The target is a Zn-ribbon domain-containing OB-fold protein from Actinomycetes. The binding site combines a surface of strand, loop and helix with the protein's C-terminal tail, and the binder is a nanobody.

Target sequence: MDPSPFSGGTMDLRDVPAPDLDDPLFQGYWAGTAKGKLILPRCSGCERMNWPPRAMCPHCRSLKFEWEEHRPSGTLFSWTVVGRATAPGYREVPYTVGIIALDDAPVRLMGTVVGVEPDDIAMDMPLSARFTKAGSSLEFTVVQWGPALSRPVSSI

Starting nanobody: EVQLVESGGGLVQTGGSLRLSCTASGSISDMIIMGWYRQVPGTQYELVAGITKGGFIFYEDSVKGRFTISRDNAKNTLYLQMNSLKPEDTGMYYCAGLRAGSSRNSWGQGTQVTVSS

Folding the sequences together gives this model.
Amino acid sequence: MDPSPFSGGTMDLRDVPAPDLDDPLFQGYWAGTAKGKLILPRCSGCERMNWPPRAMCPHCRSLKFEWEEHRPSGTLFSWTVVGRATAPGYREVPYTVGIIALDDAPVRLMGTVVGVEPDDIAMDMPLSARFTKAGSSLEFTVVQWGPALSRPVSSI
Amino acid sequence: EVQLVESGGGLVQTGGSLRLSCTASGSISDMIIMGWYRQVPGTQYELVAGITKGGFIFYEDSVKGRFTISRDNAKNTLYLQMNSLKPEDTGMYYCAGLRAGSSRNSWGQGTQVTVSS
């Protein structure tokens, strides 16, 4: 059985409304999650990450971006436990929403944190992405974040 | 910090099996995730398999279907059953764990697995 939002149950995402999968600003991102990959845009003009995606780079005003794959790993920057069902399709409360700082890019992503009880959560804990099916009539893939083991930084 | 001690490594022929054990100096019931890494000297560590406190299991693609991770909280032990071993599985295997409320892994000293052709 799939893991719970906290420690072994499941989060039913069938009622989550699909985003506009044809939105050209997010095309690479949703194409990536459908393949189990984290694909994010980088400005071709100044090489800064463009997240959330904008049509024009806010720093150098370039209109050109390249989609690149990133490791689906990061650390927990901040979190909150949602006690009331206010987000469309997220009916199972309580659940945790976090801000995840990616390991390989200066990007912070928002997503649900699953597979860990709120009392067990710590700032900077290592997380890895899980690619979870959502929606019903129009299916898509969301990124959820769960506990991970970080890579060792040294050898003996 | 919890001490982790691996055992069960050795020399085995291609197609053989080994079972690795990782015994903790204390309870593993509050380890939110445990897992195994491997390293061929001179290369980066590769995450092989992990298991969360709630029972979610994941594997590196190259071992999926051949390796099985499990944990026994009563014995404070993590296991890795390795079947259909290949020479590419050769390496030092390390046990790791992340305790609730921590941001830093505990690591074992490693156990050598050598798969001969």

Numbering runs sequentially along each chain and follows no antibody scheme. All structures and effects here come from computational prediction of the interface, and none is measured.

At the start, the nanobody's CDR1 rests against target Val116 and the stretch from Pro147 to Leu149. CDR2 and CDR3 both reach target Asp120, while framework residues meet the tail around Arg151. Each round is compared with the baseline, the best design up to that point.

## Round 1: I32Y+A100N+S103K

With I32Y+A100N+S103K, the modelled interaction gets much weaker. In the baseline, Ile32 of CDR1 touches target Val116, Asp120 and Pro147, while Ala100 and Ser103 of CDR3 lie against target Asp120 and Asp124. The larger side chains may crowd these spots, but the variant cannot be placed reliably, and the starting design stays.

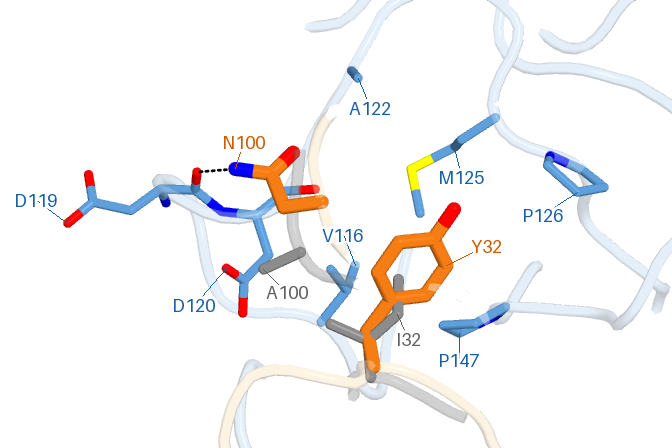
I32Y and A100N near target Val116, Asp120 and Pro147, with old side chains gray, new ones orange and target residues blue. Only one of the repeated predictions is pictured each time, with dashes for its possible hydrogen bonds; the text follows the consensus of the predictions, so the two can differ.

## Round 2: F56M+A100Q+N105W

F56M+A100Q+N105W also weakens the modelled interaction greatly. It replaces the CDR2 ring that meets target Arg130, the alanine beside target Asp120, and the CDR3 amide that hydrogen-bonds to target Ser150. No dependable binding geometry emerges, and the loss cannot be assigned to one substitution.

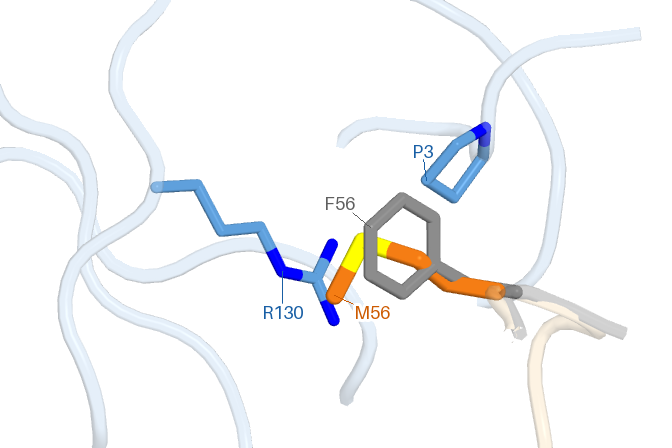
F56M, overlaid on the baseline pose, near target Pro3 and Arg130.

## Round 3: I33G+M34I+S103E

The modelled interaction is far weaker with I33G+M34I+S103E, and the binder's position becomes uncertain. Glycine removes the CDR1 side chain that covers target Pro147, Ala148 and Leu149, whereas the neighbouring Met34 only grazes that leucine. Glutamate at 103 could also repel target Asp124.

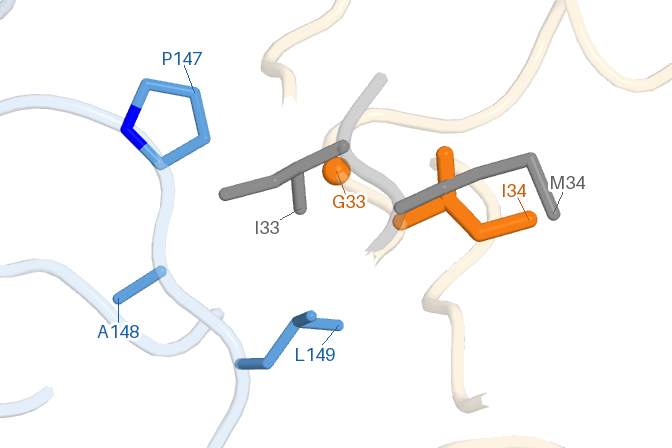
I33G and M34I, overlaid on the baseline pose, with target Pro147, Ala148 and Leu149.

## Round 4: A96G

A96G makes the modelled interaction stronger and enters the baseline. Ala96, at the base of CDR3, sits against target Leu149. Glycine hardly reaches it, but framework Trp107 now does. Removing a methyl group probably lets the leucine settle against this larger hydrophobic partner.

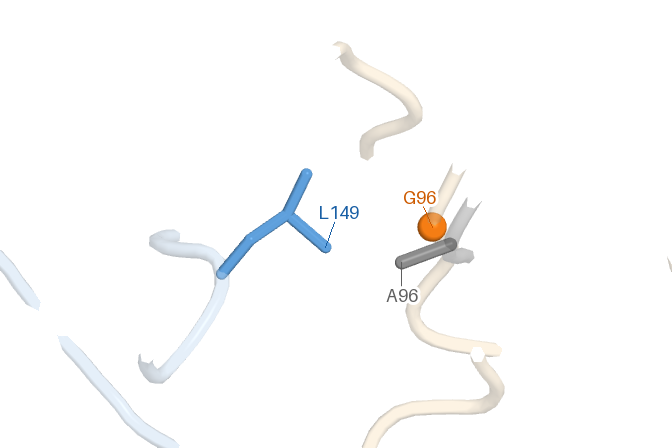
A96G beside target Leu149.

## Round 5: I33V

I33V leaves the modelled interaction about the same, so Ile33 stays. Valine is one carbon smaller yet still meets target Pro147, Ala148 and Leu149. Either β-branched hydrophobic side chain appears able to cover this stretch.

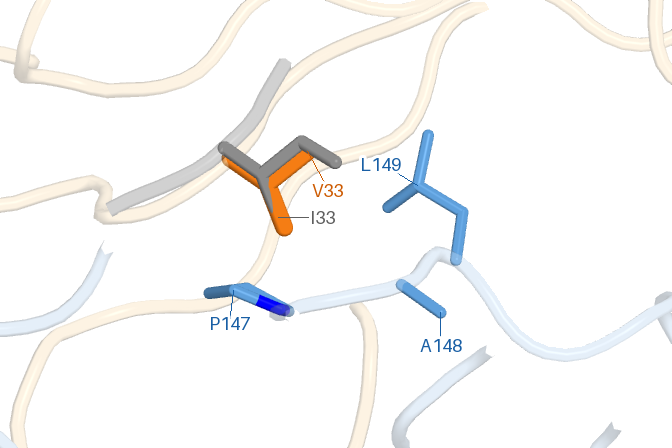
I33V against target Pro147, Ala148 and Leu149.

## Round 6: I32Q

I32Q gives a weaker modelled interaction and is dropped. Glutamine keeps the contacts with target Val116 and Pro147, loses that with Asp120, and hydrogen-bonds to the backbone of target Gly115. The new bond may not repay the cost of moving a polar amide out of water and onto a largely nonpolar patch.

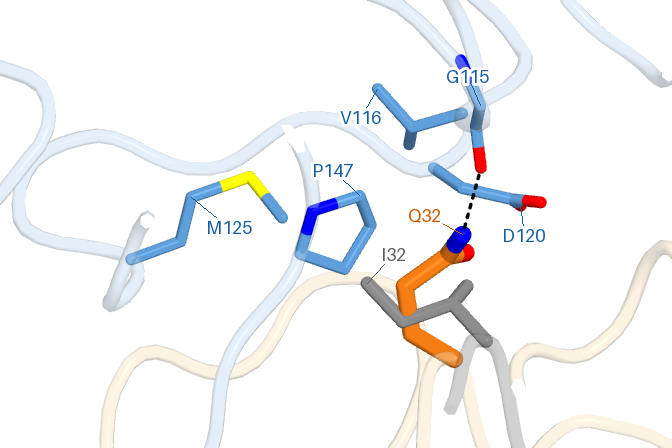
I32Q among target Gly115, Val116, Asp120 and Pro147.

## Round 7: I33W+M34V+G54Q

After I33W+M34V+G54Q, the modelled interaction weakens sharply, leaving no trustworthy arrangement of the complex. Binder Met34 and Gly54 only brush target Leu149 and Ser7, respectively. Bulky tryptophan at the closely packed position 33 is therefore a natural suspect, although this round does not isolate it.

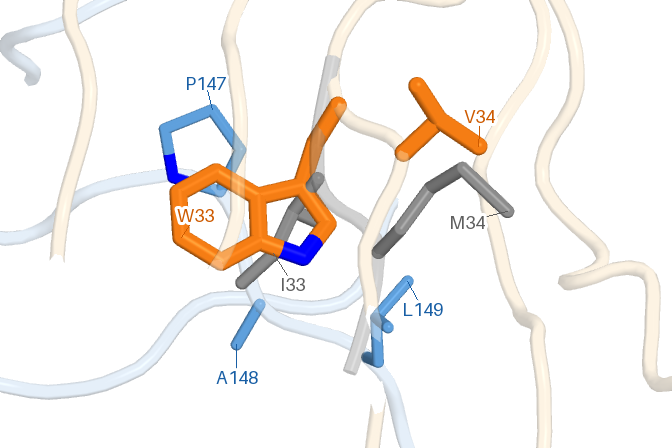
I33W and M34V near target Pro147, Ala148 and Leu149.

## Round 8: G96F

G96F makes the modelled interaction much weaker, and glycine is retained. The binder can no longer be positioned with confidence. Still, glycine, alanine and phenylalanine fare progressively worse here, suggesting that a side chain at 96 competes for space that target Leu149 needs.

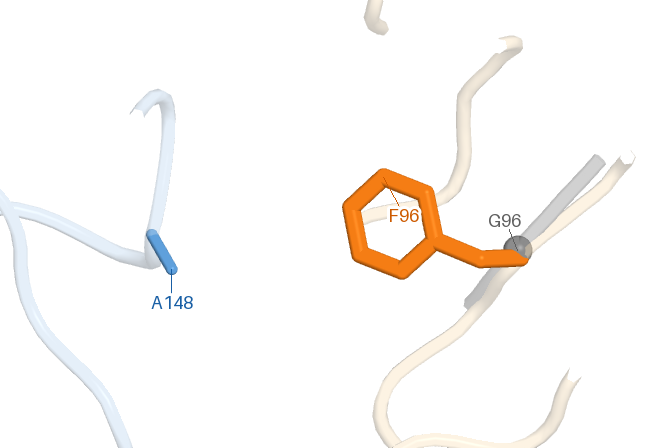
G96F near target Ala148.

## Round 9: L98E

The modelled interaction becomes far weaker with L98E, which is discarded. This CDR3 residue touches target Pro126 both before and after. Elsewhere, binder Ile32 loses target Val116 and Pro147, and binder Gly101 loses its backbone hydrogen bond to target Asp120. A charge on this nonpolar surface may displace both loops.

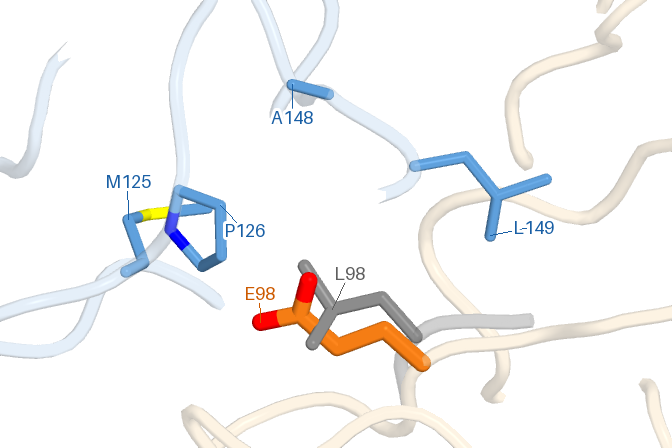
L98E with target Met125, Pro126 and Leu149.

## Round 10: I32V

I32V strengthens the modelled interaction and joins A96G in the baseline. Valine keeps target Val116 and Asp120 but gives up Pro147, while framework Tyr37 and Tyr45 lose packing against target Leu149 and Arg151, respectively. A smaller hydrophobic residue may fit more easily, but the contacts alone do not explain the gain.

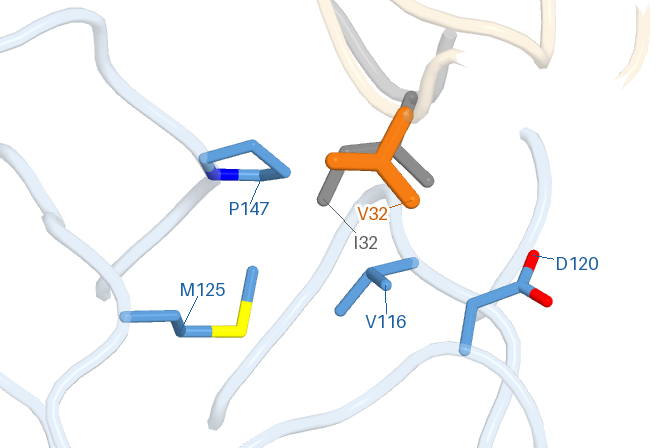
I32V near target Val116, Asp120, Met125 and Pro147.

## Round 11: I33L+K53H+S103H

I33L+K53H+S103H produces a much weaker modelled interaction and is set aside. Binder Leu33 keeps the same partners and His103 still meets target Asp124, though binder Leu98 loses target Met125. In CDR2, the salt bridge from Lys53 to target Asp120 becomes a hydrogen bond. Histidine is mostly uncharged at neutral pH, so lost charge pairing is one plausible contributor.

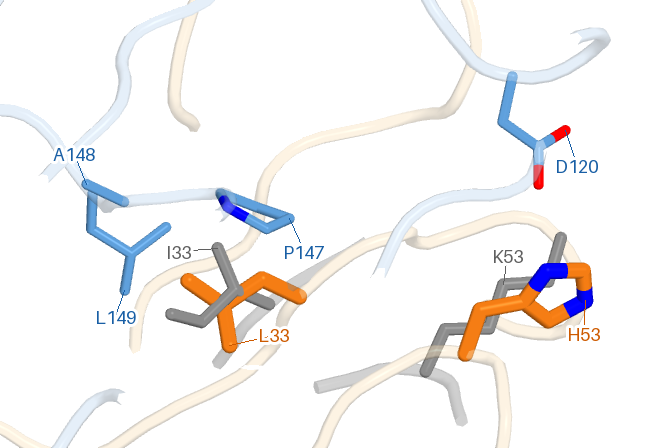
I33L and K53H with target Asp120, Pro147, Ala148 and Leu149.

## Round 12: G35N

With G35N, the modelled interaction gets weaker, so Gly35 stays. Asparagine presses on target Leu149, which this CDR1 glycine scarcely reaches. Binder Asn105 and Trp107 gain hydrogen bonds to target Ser150, while binder Tyr37 loses packing against target Arg151. Crowding the leucine with a polar group may outweigh the added bonds.

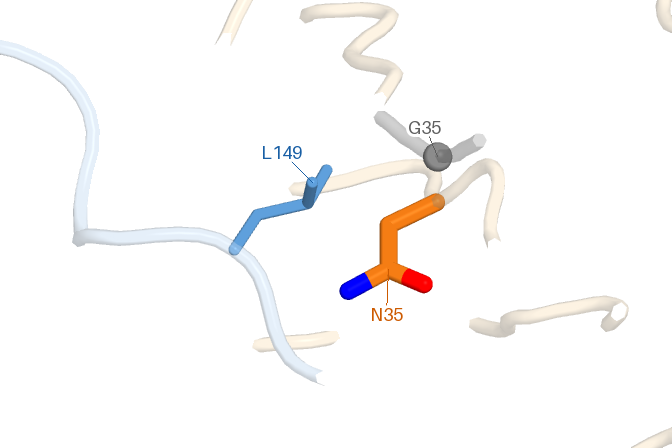
G35N beside target Leu149.

## Round 13: I33V+G97S+L98I

I33V+G97S+L98I yields a stronger modelled interaction, and all three substitutions are carried forward. Binder Val33 keeps its partners, and Ser97, like the glycine before it, only skims target Leu149. Ile98 retains target Pro126 and trades Met125 for Leu149.

Nearby, binder Val32 exchanges target Asp120 for Met125 and Pro147, binder Tyr37 regains the leucine, and binder Asn105 loses packing on the tail. Better hydrophobic matching is a reasonable reading, though no single substitution can take the credit.

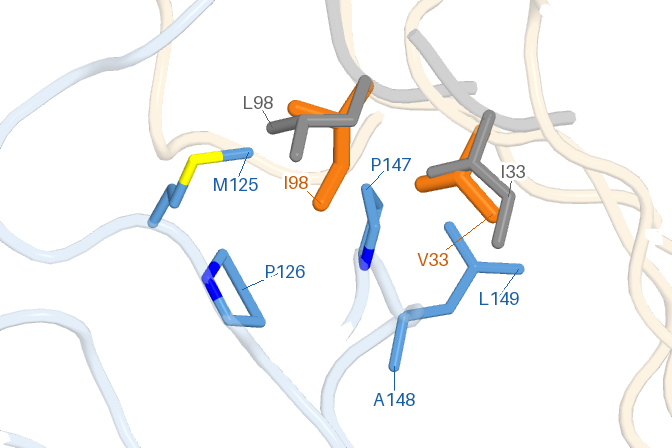
I33V and L98I around target Met125, Pro126, Pro147 and Leu149.

## Round 14: F56R+A100V+S103A

F56R+A100V+S103A weakens the modelled interaction severely and is not kept. Binder Phe56 lies against target Gly9 and Arg130, where arginine could bring like charges together. The other substitutions alter small CDR3 residues touching target Asp120, Asp124 and Met125. Without a reliable pose, the cause remains open.

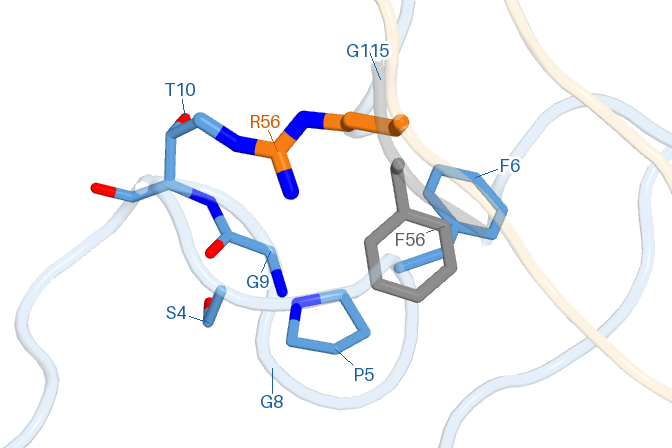
F56R near target Phe6, Gly8, Gly9 and Thr10.

## Round 15: T52V

The modelled interaction is essentially unchanged by T52V, and threonine stays. Valine, similar in shape, keeps this CDR2 position on target Pro147 and adds Gly115, while binder Val33 loses target Leu149. The gain and loss may cancel.

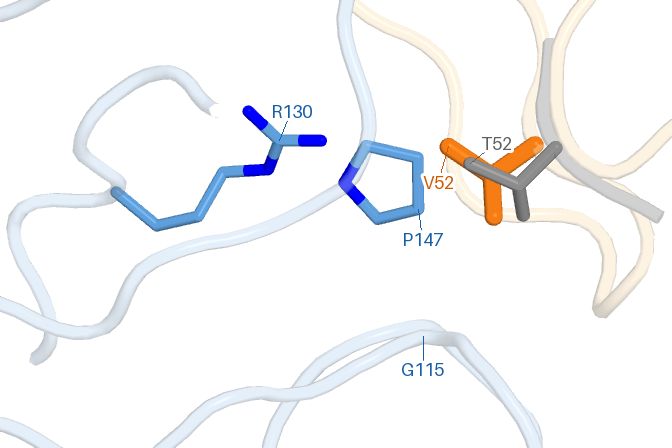
T52V with target Gly115, Arg130 and Pro147.

## Round 16: N105K

N105K leaves the modelled interaction far weaker, so Asn105 remains. The asparagine hydrogen-bonds to the backbone of target Ser150, whereas lysine lies against target Pro126. Framework Tyr37, Gln44 and Tyr45 all lose hydrogen bonds to target Arg151, suggesting that the short amide helps align the tail with the framework.

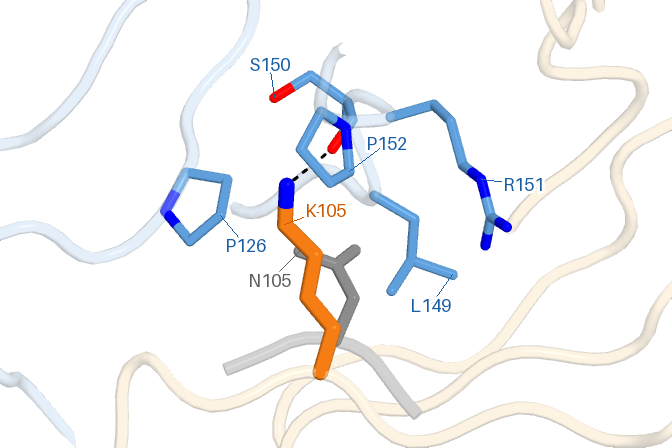
N105K near target Pro126, Ser150 and Arg151.

## Round 17: G54H

G54H makes little difference to the modelled interaction and is not adopted. Histidine turns a glancing CDR2 contact with target Ser7 into a fuller one, while binder Thr52 loses target Pro147. There seems to be room for a ring here, but little to gain from it.

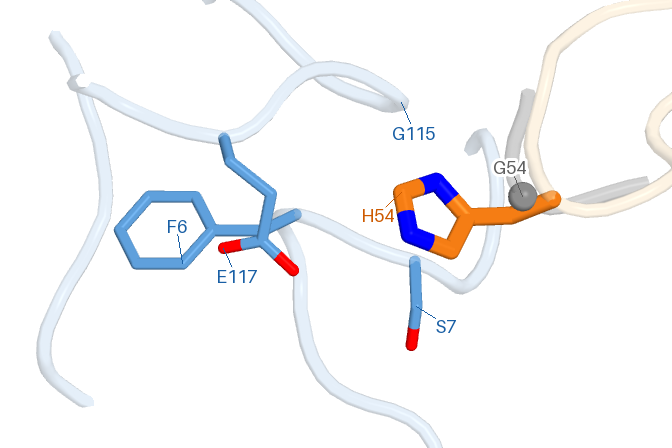
G54H near target Phe6, Ser7, Gly115 and Glu117.

## The resulting design

The best design carries I32V+I33V+A96G+G97S+L98I, and its modelled interaction is much stronger than that of the starting nanobody, with a confidently predicted interface.

Final sequence: EVQLVESGGGLVQTGGSLRLSCTASGSISDMVVMGWYRQVPGTQYELVAGITKGGFIFYEDSVKGRFTISRDNAKNTLYLQMNSLKPEDTGMYYCGSIRAGSSRNSWGQGTQVTVSS

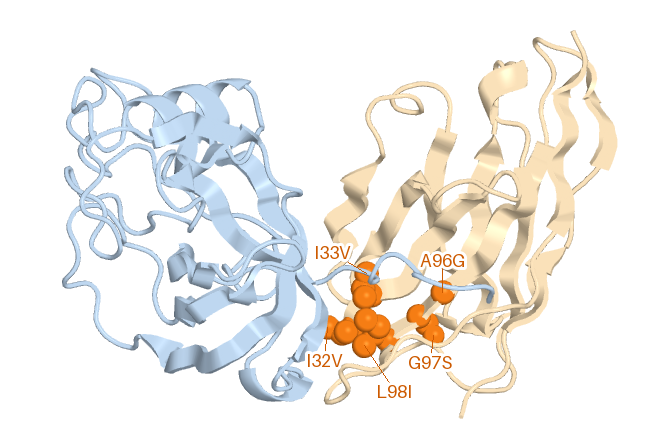
The whole final complex, with the target pale blue, the binder pale orange and side chains that differ from the start as orange spheres.

The predictions favor compact, β-branched hydrophobic residues at binder positions 32, 33 and 98, covering target Val116, Met125, Pro126, Pro147 and Leu149. They also favor glycine at 35 and 96, apparently leaving room for that leucine to meet binder Tyr37 and Trp107.

Polar contacts surround this core. Binder Asn105 holds the backbone of target Ser150, and framework Tyr37, Gln44 and Tyr45 hydrogen-bond to target Arg151. Target Asp120 pairs with binder Lys53 and the backbone of Gly101. Keeping binder Lys53, Phe56, Ala100 and Ser103 is the cautious choice, although the evidence comes only from combined substitutions. Positions 52 and 54 each tolerate the one change tried alone, without benefit.

The predictions argue against polar or charged groups at 32 and 98, added bulk at 35 and 96, and a long, charged side chain in place of Asn105.